Researcher: The target is UPF0235 protein COU75_01020, from Candidatus Peregrinibacteria.

Target sequence: MLTDLKAEFRQKGTVQFYVRVRSGMAQTAVQSIMDDESVKIHVAAIPENGKANAELKRYLADEFGVTKEHIKMLSGASNRVKLIRVVRPHP

Starting minibinder: SAAERLAEMERNAPSRVVRFVIRQATKTLRRYFGVSDGDIVRVLEAALRDEQAFRDLAVLVKEYAVGVEERYPPAEKERLRRETEALVRRLLAA

Modelled complex:
């Protein structure tokens, strides 16, 4: 489901998008791409003390083939809606 | 008109992020906060000059709309409303 975002990341070395997180789920996975192009993601962690944010970063890092430090949460750290930037590691 | 300006801003948005902000702010501020189209234009223009406000505006307006749809607890919706109103006031004063 992240095909277009991954293609942009490969082409430009960075991509930004909004996610809508639902935490406390059995598995961490993309559920859908919304009509507004935000990404609905279920997260297998409780929504407290940064646990859901850490699991989200782990998942996105794996999906984009980067380390967690290259997943930037530009806005919405305390919200279910978040702005994410994925950056390519330095050479 | 302000409505035409908003449509032009959305149509000419240079990225998915900018388009998302314009669309979500316009929809939610009009529907749930009673902000006039003219003031929405002013808010968006000010937000485009304030990178962090721009990033935060869409988070707040989208989560408020989601909170209405999914029936968030009243206290959580009120917090989101207060934060959104504070940001809108700041941007209108800029």
């Amino acid at each position: 489901m992240l095909t277009d975002l991954k293609a942009e990341f490969r082409q430009k070395g960075t991509v930004q998008f909004y996610v809508r997180v639902r935490s406390g789920m059995a598995q961490t996975a993309v559920q859908s791409i919304m009509d507004d192009e935000s990404v609905k993601i279920h997260v297998a962690a409780i929504p407290e003390n940064g646990k859901a944010n850490a699991e989200l970063k782990r998942y996105l890092a794996d999906e984009f083939g980067v380390t967690k430090e290259h997943i930037k949460m530009l806005s919405g750290a305390s919200n279910r809606v978040k702005l994410i930037r994925v950056v390519r590691p330095h050479p | 008109s302000a409505a035409e300006r908003l449509a032009e801003m959305e149509r000419n948005a240079p990225s998915r992020v900018v388009r998302f902000v314009i669309r979500q702010a316009t929809k939610t501020l009009r529907r749930y906060f009673g902000v006039s189209d003219g003031d929405i234009v002013r808010v968006l223009e000010a937000a485009l000059r304030d990178e962090q406000a721009f990033r935060d505006l869409a988070v707040l307006v989208k989560e408020y709309a989601v909170g209405v749809e999914e029936r968030y607890p009243p206290a959580e919706k009120e917090r989101l409303r207060r934060e959104t109103e504070a940001l809108v006031r700041r941007l209108l004063a800029a």

Modeller: All structures here are computed, so every effect on binding is a prediction rather than a measurement.

Researcher: The binder's loop residue Tyr72 hydrogen-bonds to target Arg80 and rests against it. Should Y72K go into affinity maturation?

Modeller: No, it is predicted to undermine binding. Lys72 finds no lasting partner, and Arg80's salt bridge to binder Glu76 gives way to one with Glu70. A positive lysine probably suits that arginine less than an aromatic ring does.

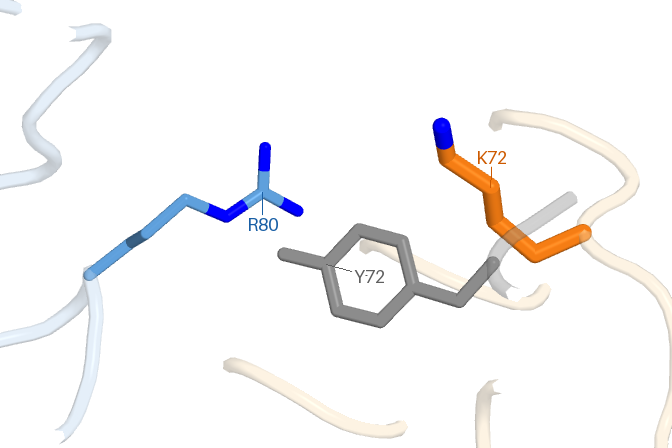
Y72K beside target Arg80, with the old side chain gray, the new one orange and the target blue. In every panel, a dashed line is a polar contact in that particular model; the description keeps to bonds found in a majority of the models.

Researcher: Binder Val17, on helix 2, contacts target Gln16 and Leu83. Val59, on helix 4, sits against target Tyr18, Ser75, Gly76, Asn79 and Val81. How do you classify V17R/V59W?

Modeller: As strongly affinity-reducing in the prediction. No reliable bound arrangement emerges. Larger side chains may not fit where the valines sit, though either swap could be responsible.

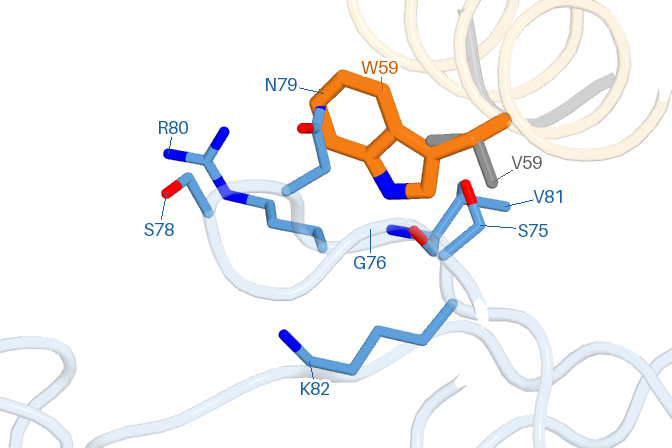
V59W laid onto the earlier design's pose, near target Ser75, Gly76, Asn79 and Val81.

Researcher: What does V17T alone, at that Gln16 and Leu83 contact, do to binding strength?

Modeller: Predicted strength decreases. Thr17 only grazes target Tyr18. Despite some new contacts from helix 4, binder Arg16 and Arg19 lose their salt bridges, and Arg16 its hydrogen bond to the target backbone. Threonine is valine's size but polar, so a nonpolar group probably helps seat helix 2.

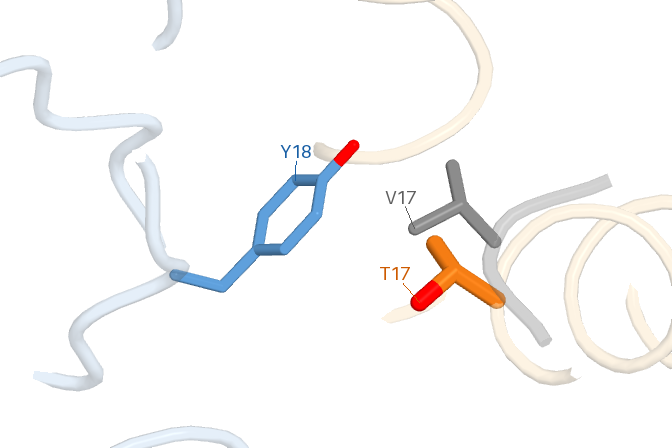
V17T near target Tyr18, with the old binder laid onto the new pose.

Researcher: On helix 4, Glu51 brushes target Arg85. Glu63 lies against target Asn79, Arg80 and Val81, hydrogen-bonding to Asn79 and the Arg80 backbone and pairing with Arg80's charge. Should we expect E51A/E63M to improve the binder?

Modeller: No, expect a steep decline. This candidate has no dependable docked structure. Methionine cannot replace Glu63's polar bonds, a plausible cause, but the swaps are not separated.

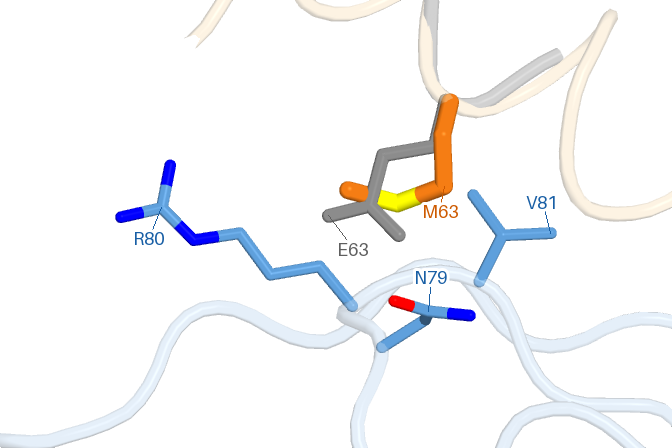
E63M with target Asn79, Arg80 and Val81.

Researcher: Gln24 on helix 2 hydrogen-bonds to target Asp36, while the binder's loop residue Arg71 has no persistent contact. How does Q24N/R71G affect the bound state?

Modeller: The modelled bound state is greatly stabilised, and this candidate becomes the reference, the design that further swaps build on. Asn24 keeps the Asp36 bond, and Gly71 stays unengaged. Binder Arg23 and Glu63 gain hydrogen bonds to the backbones of target Asp35 and Val81 respectively, while some packing is lost. The shorter amide may fit better, or glycine may relax the loop; neither can take sole credit.

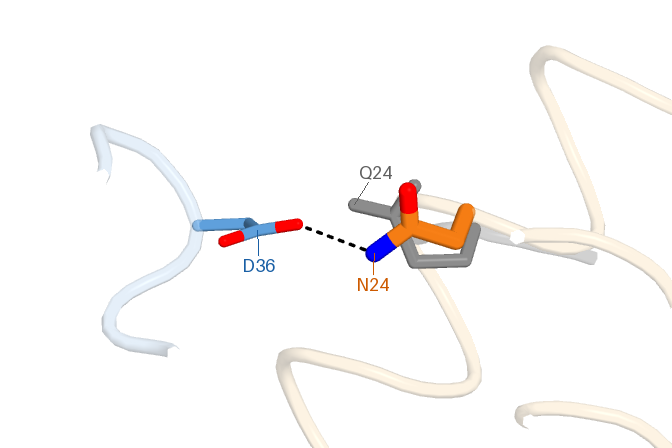
Q24N with target Asp36.

Researcher: Phe54 on helix 4 only skims target Tyr18. Should F54Y go into maturation?

Modeller: Yes, it is predicted to boost binding and joins the reference. Tyr54 remains just as peripheral. Binder Arg16 gains contact with target Glu37, and binder Val21 leaves Tyr18, but the contacts offer no clear explanation.

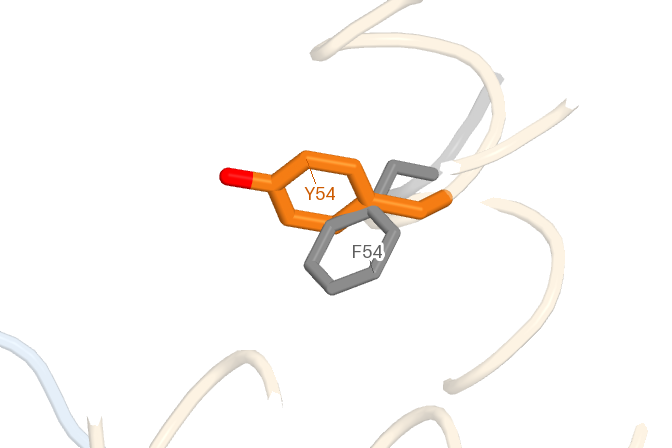
F54Y, with no target residue near enough to draw.

Researcher: Lys62 on helix 4 forms a salt bridge with target Asp36 and touches Val81. Is K62Y enhancing, reducing or neutral?

Modeller: Computed affinity is sharply reduced. Tyr62 lies against target Arg20 and Val81, but the salt bridge is gone. Extra packing apparently cannot replace a positive charge beside Asp36.

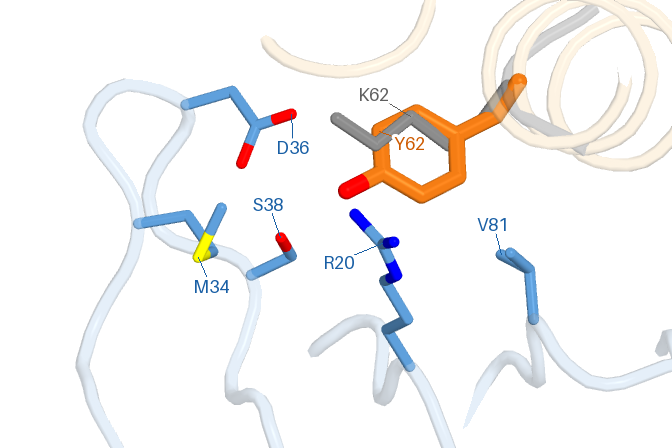
K62Y among target Arg20, Met34, Asp36 and Val81.

Researcher: Binder Asn24 now holds the hydrogen bond to target Asp36. What is the impact of N24S on binding strength?

Modeller: It is predicted to decrease. Ser24 makes no stable target contact, probably because serine is too short to reach the carboxylate.

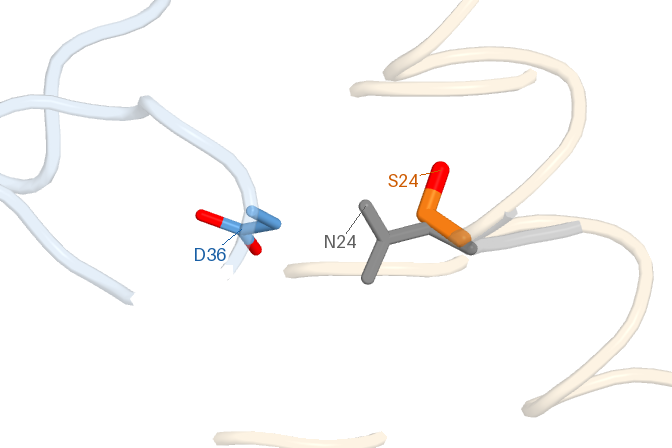
N24S with target Asp36.

Researcher: Ala58 on helix 4 rests against target Tyr18. If we introduce A58G, should the binder improve?

Modeller: Yes, improvement is expected, and the reference takes this swap. Gly58 hardly meets Tyr18, but binder Val21 and Val59 both regain contact with the ring. Removing the methyl may let it settle against those valines.

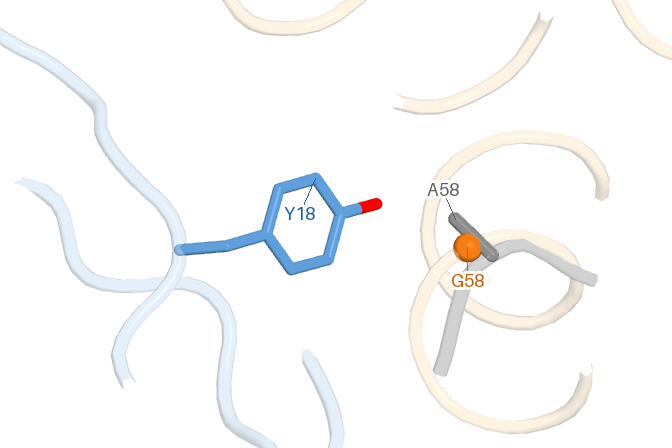
A58G with target Tyr18.

Researcher: Binder Asn24 bonds to target Asp36, and Val66 on helix 4 leans on target Arg20. How would you characterise the bound state with N24Y/V66Q?

Modeller: As greatly destabilised in the model. Tyr24 still bonds to Asp36, while Gln66 only brushes target Arg20 and Met34. Binder Arg23 loses its bond to target Asp35, and binder Phe20 loses target Ser38. Crowding by tyrosine, lost valine packing or both could be responsible.

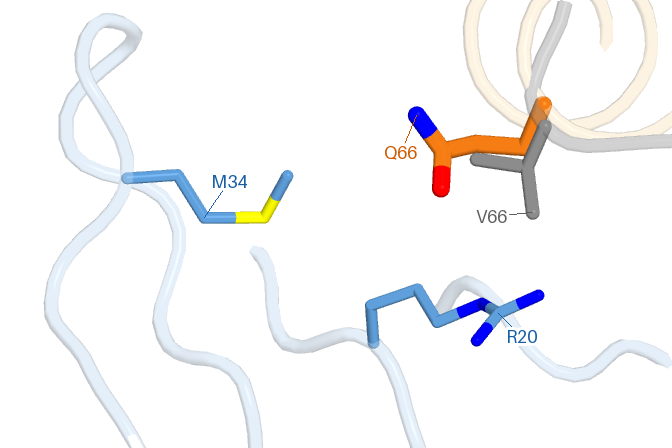
V66Q with target Arg20 and Met34.

Researcher: Arg19 on helix 2 forms a salt bridge with target Glu37. Does R19N belong in maturation?

Modeller: It is optional; predicted binding is about the same, so the reference keeps Arg19. Asn19 disengages, but binder Arg16 forms a bridge to Glu37, which may compensate.

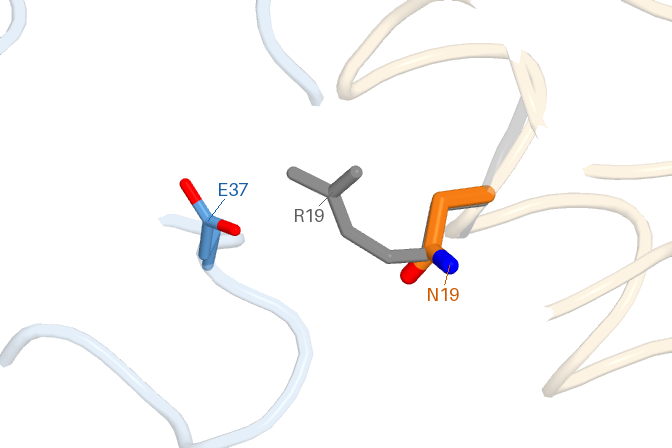
R19N with target Glu37.

Researcher: Arg16 on helix 2 pairs with target Glu8, bonds to the Gln16 backbone and touches Leu5, Phe17 and Glu37. Binder Glu63 engages target Asn79 through Val81. How do you classify R16Y/E63D?

Modeller: As reducing predicted affinity. Tyr16 gives up Glu8 and Gln16, lying against target Phe17, Tyr18 and Glu37 and bonding to the backbone from Asp36 to Ser38. Asp63 keeps hydrogen bonds to Asn79 and Arg80 but loses its salt bridge. Either lost charge pair might matter.

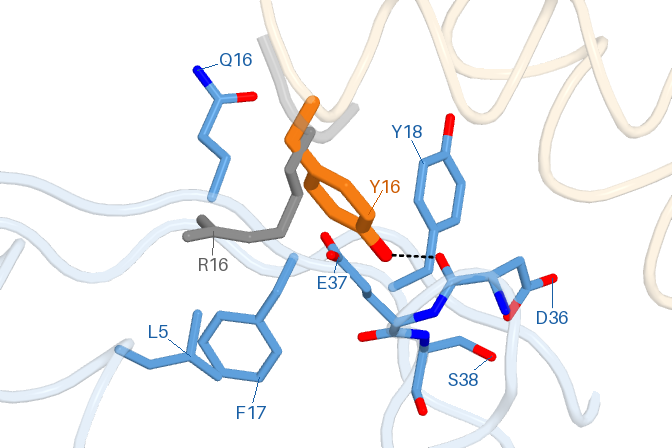
R16Y among target Phe17, Tyr18, Asp36, Glu37 and Ser38.

Researcher: Phe20 on helix 2 covers target Tyr18, Asp36 and Ser38. What happens to binding strength with F20L?

Modeller: The predicted drop is large. Leu20 reaches only Asp36, and binder Arg16 and Arg23 lose contacts too. The broad, flat ring probably spans this patch in a way that leucine cannot.

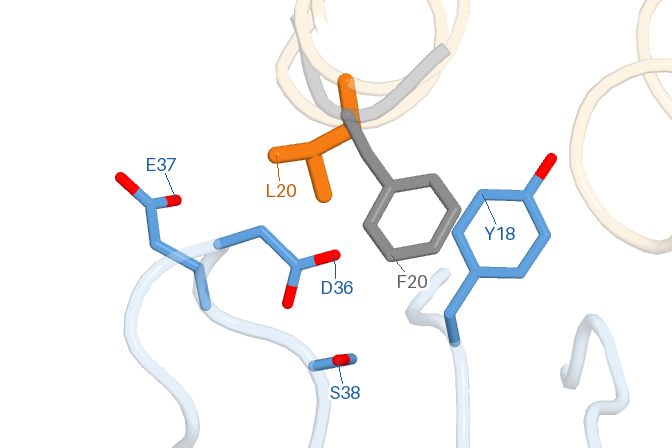
F20L with target Tyr18, Asp36, Glu37 and Ser38.

Researcher: Arg55 on helix 4 lies along target Leu74 and Leu83, and its backbone bonds to Tyr18. Should we expect a gain from R55M?

Modeller: No, expect no meaningful change; the reference stays. Met55 preserves all those contacts, suggesting that the leucines need a long nonpolar stem rather than a charge.

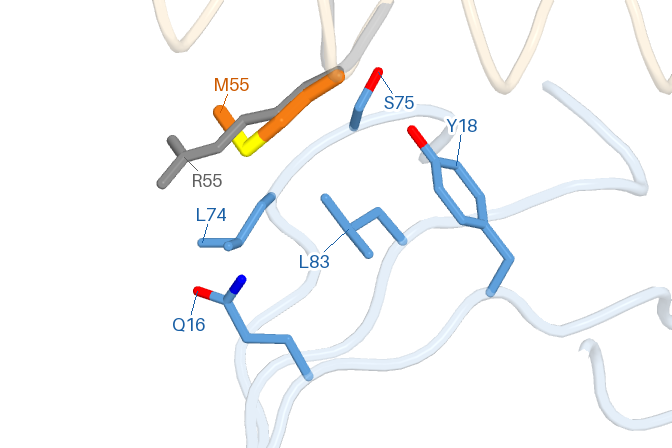
R55M with target Tyr18, Leu74 and Leu83.

Researcher: Binder Glu63 still has its hydrogen bonds and salt bridge around target Arg80. How does E63D alone affect the bound state?

Modeller: Its modelled stability is essentially unaltered, and the reference keeps Glu63. Asp63 retains the Asn79 bond and Val81 packing without holding Arg80. That salt bridge therefore looks dispensable, which points to R16Y as the likelier cause of the paired candidate's decline.

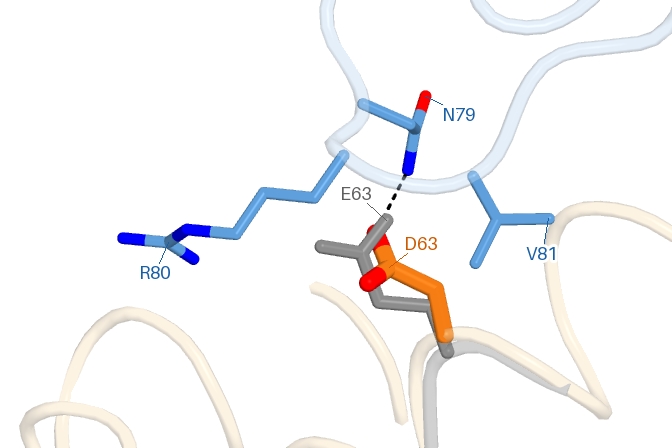
E63D with target Asn79, Arg80 and Val81.

Researcher: Binder Arg16 reaches target Leu5, Glu8, Gln16, Phe17 and Glu37, while binder Tyr72 now simply rests on target Arg80. Should R16H/Y72F go into maturation?

Modeller: No, it is predicted to weaken binding. His16 keeps only the Gln16 backbone bond and Phe17 contact, whereas Phe72 still meets Arg80. Losing arginine's reach and charge is the likelier cause, although neither swap is isolated.

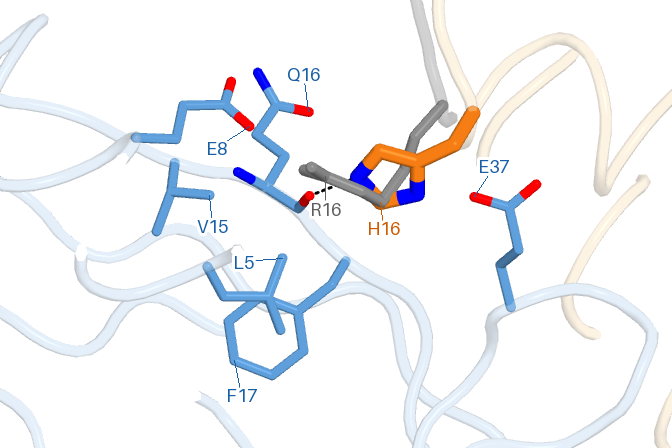
R16H with target Leu5, Glu8, Gln16, Phe17 and Glu37.

Researcher: Glu70 on helix 4 forms a salt bridge with target Arg20. How do you classify E70G?

Modeller: As neutral in the prediction, leaving the reference unchanged. Gly70 has no lasting target contact. The bridge may add little, as is common when water competes for the charges.

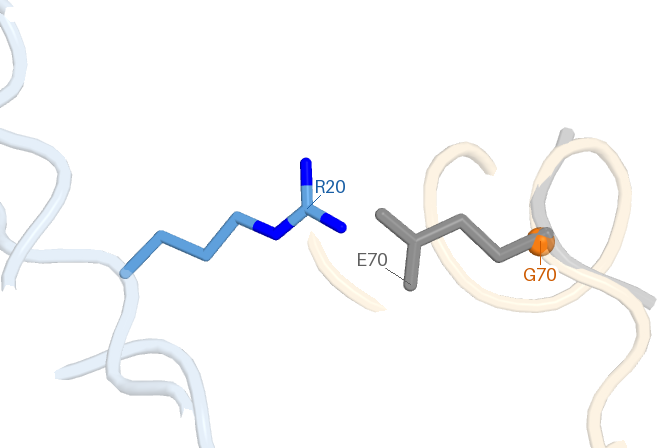
E70G with target Arg20.

Researcher: Which candidate ranks highest overall?

Modeller: The one carrying Q24N/F54Y/A58G/R71G. It has a confidently modelled interface and is predicted to bind far better than the start.

Its sequence: SAAERLAEMERNAPSRVVRFVIRNATKTLRRYFGVSDGDIVRVLEAALRDEQAYRDLGVLVKEYAVGVEEGYPPAEKERLRRETEALVRRLLAA

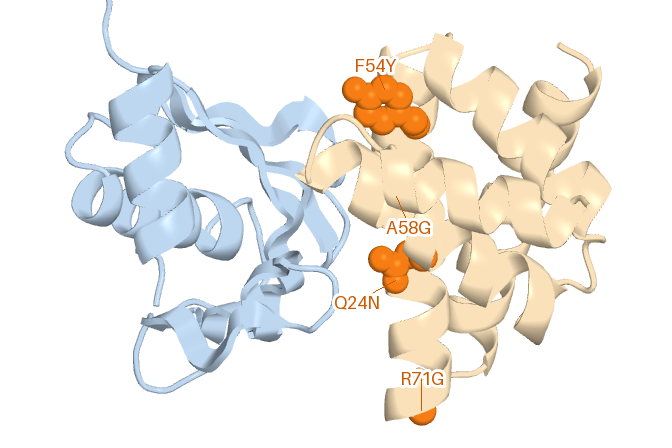
The final complex, with the target pale blue, the binder pale orange and side chains that differ from the start as orange spheres.

Researcher: What does this target want from a binder?

Modeller: The predictions favor helices 2 and 4 fitting closely around target Tyr18, with aromatic Phe20, compact nonpolar valines at binder positions 17, 21 and 59, and glycine at 58. Target Asp36 is best served by positive Lys62 and a hydrogen-bond donor that reaches it from position 24. Long, positive Arg16 appears to suit target Glu8, while an acid at binder position 63 and a ring at 72 suit the target's Asn79 and Arg80 loop. Tyr54 and the Asn24/Gly71 pair are favored for less certain reasons.

Binder positions 19, 55 and 70 each tolerate losing their charge. The predictions argue against threonine at 17, leucine at 20, serine at 24, tyrosine at 62 and lysine at 72. On evidence from paired swaps only, they also discourage replacing Arg16, enlarging Val17 and Val59, making Glu63 nonpolar, or combining Tyr24 with Gln66.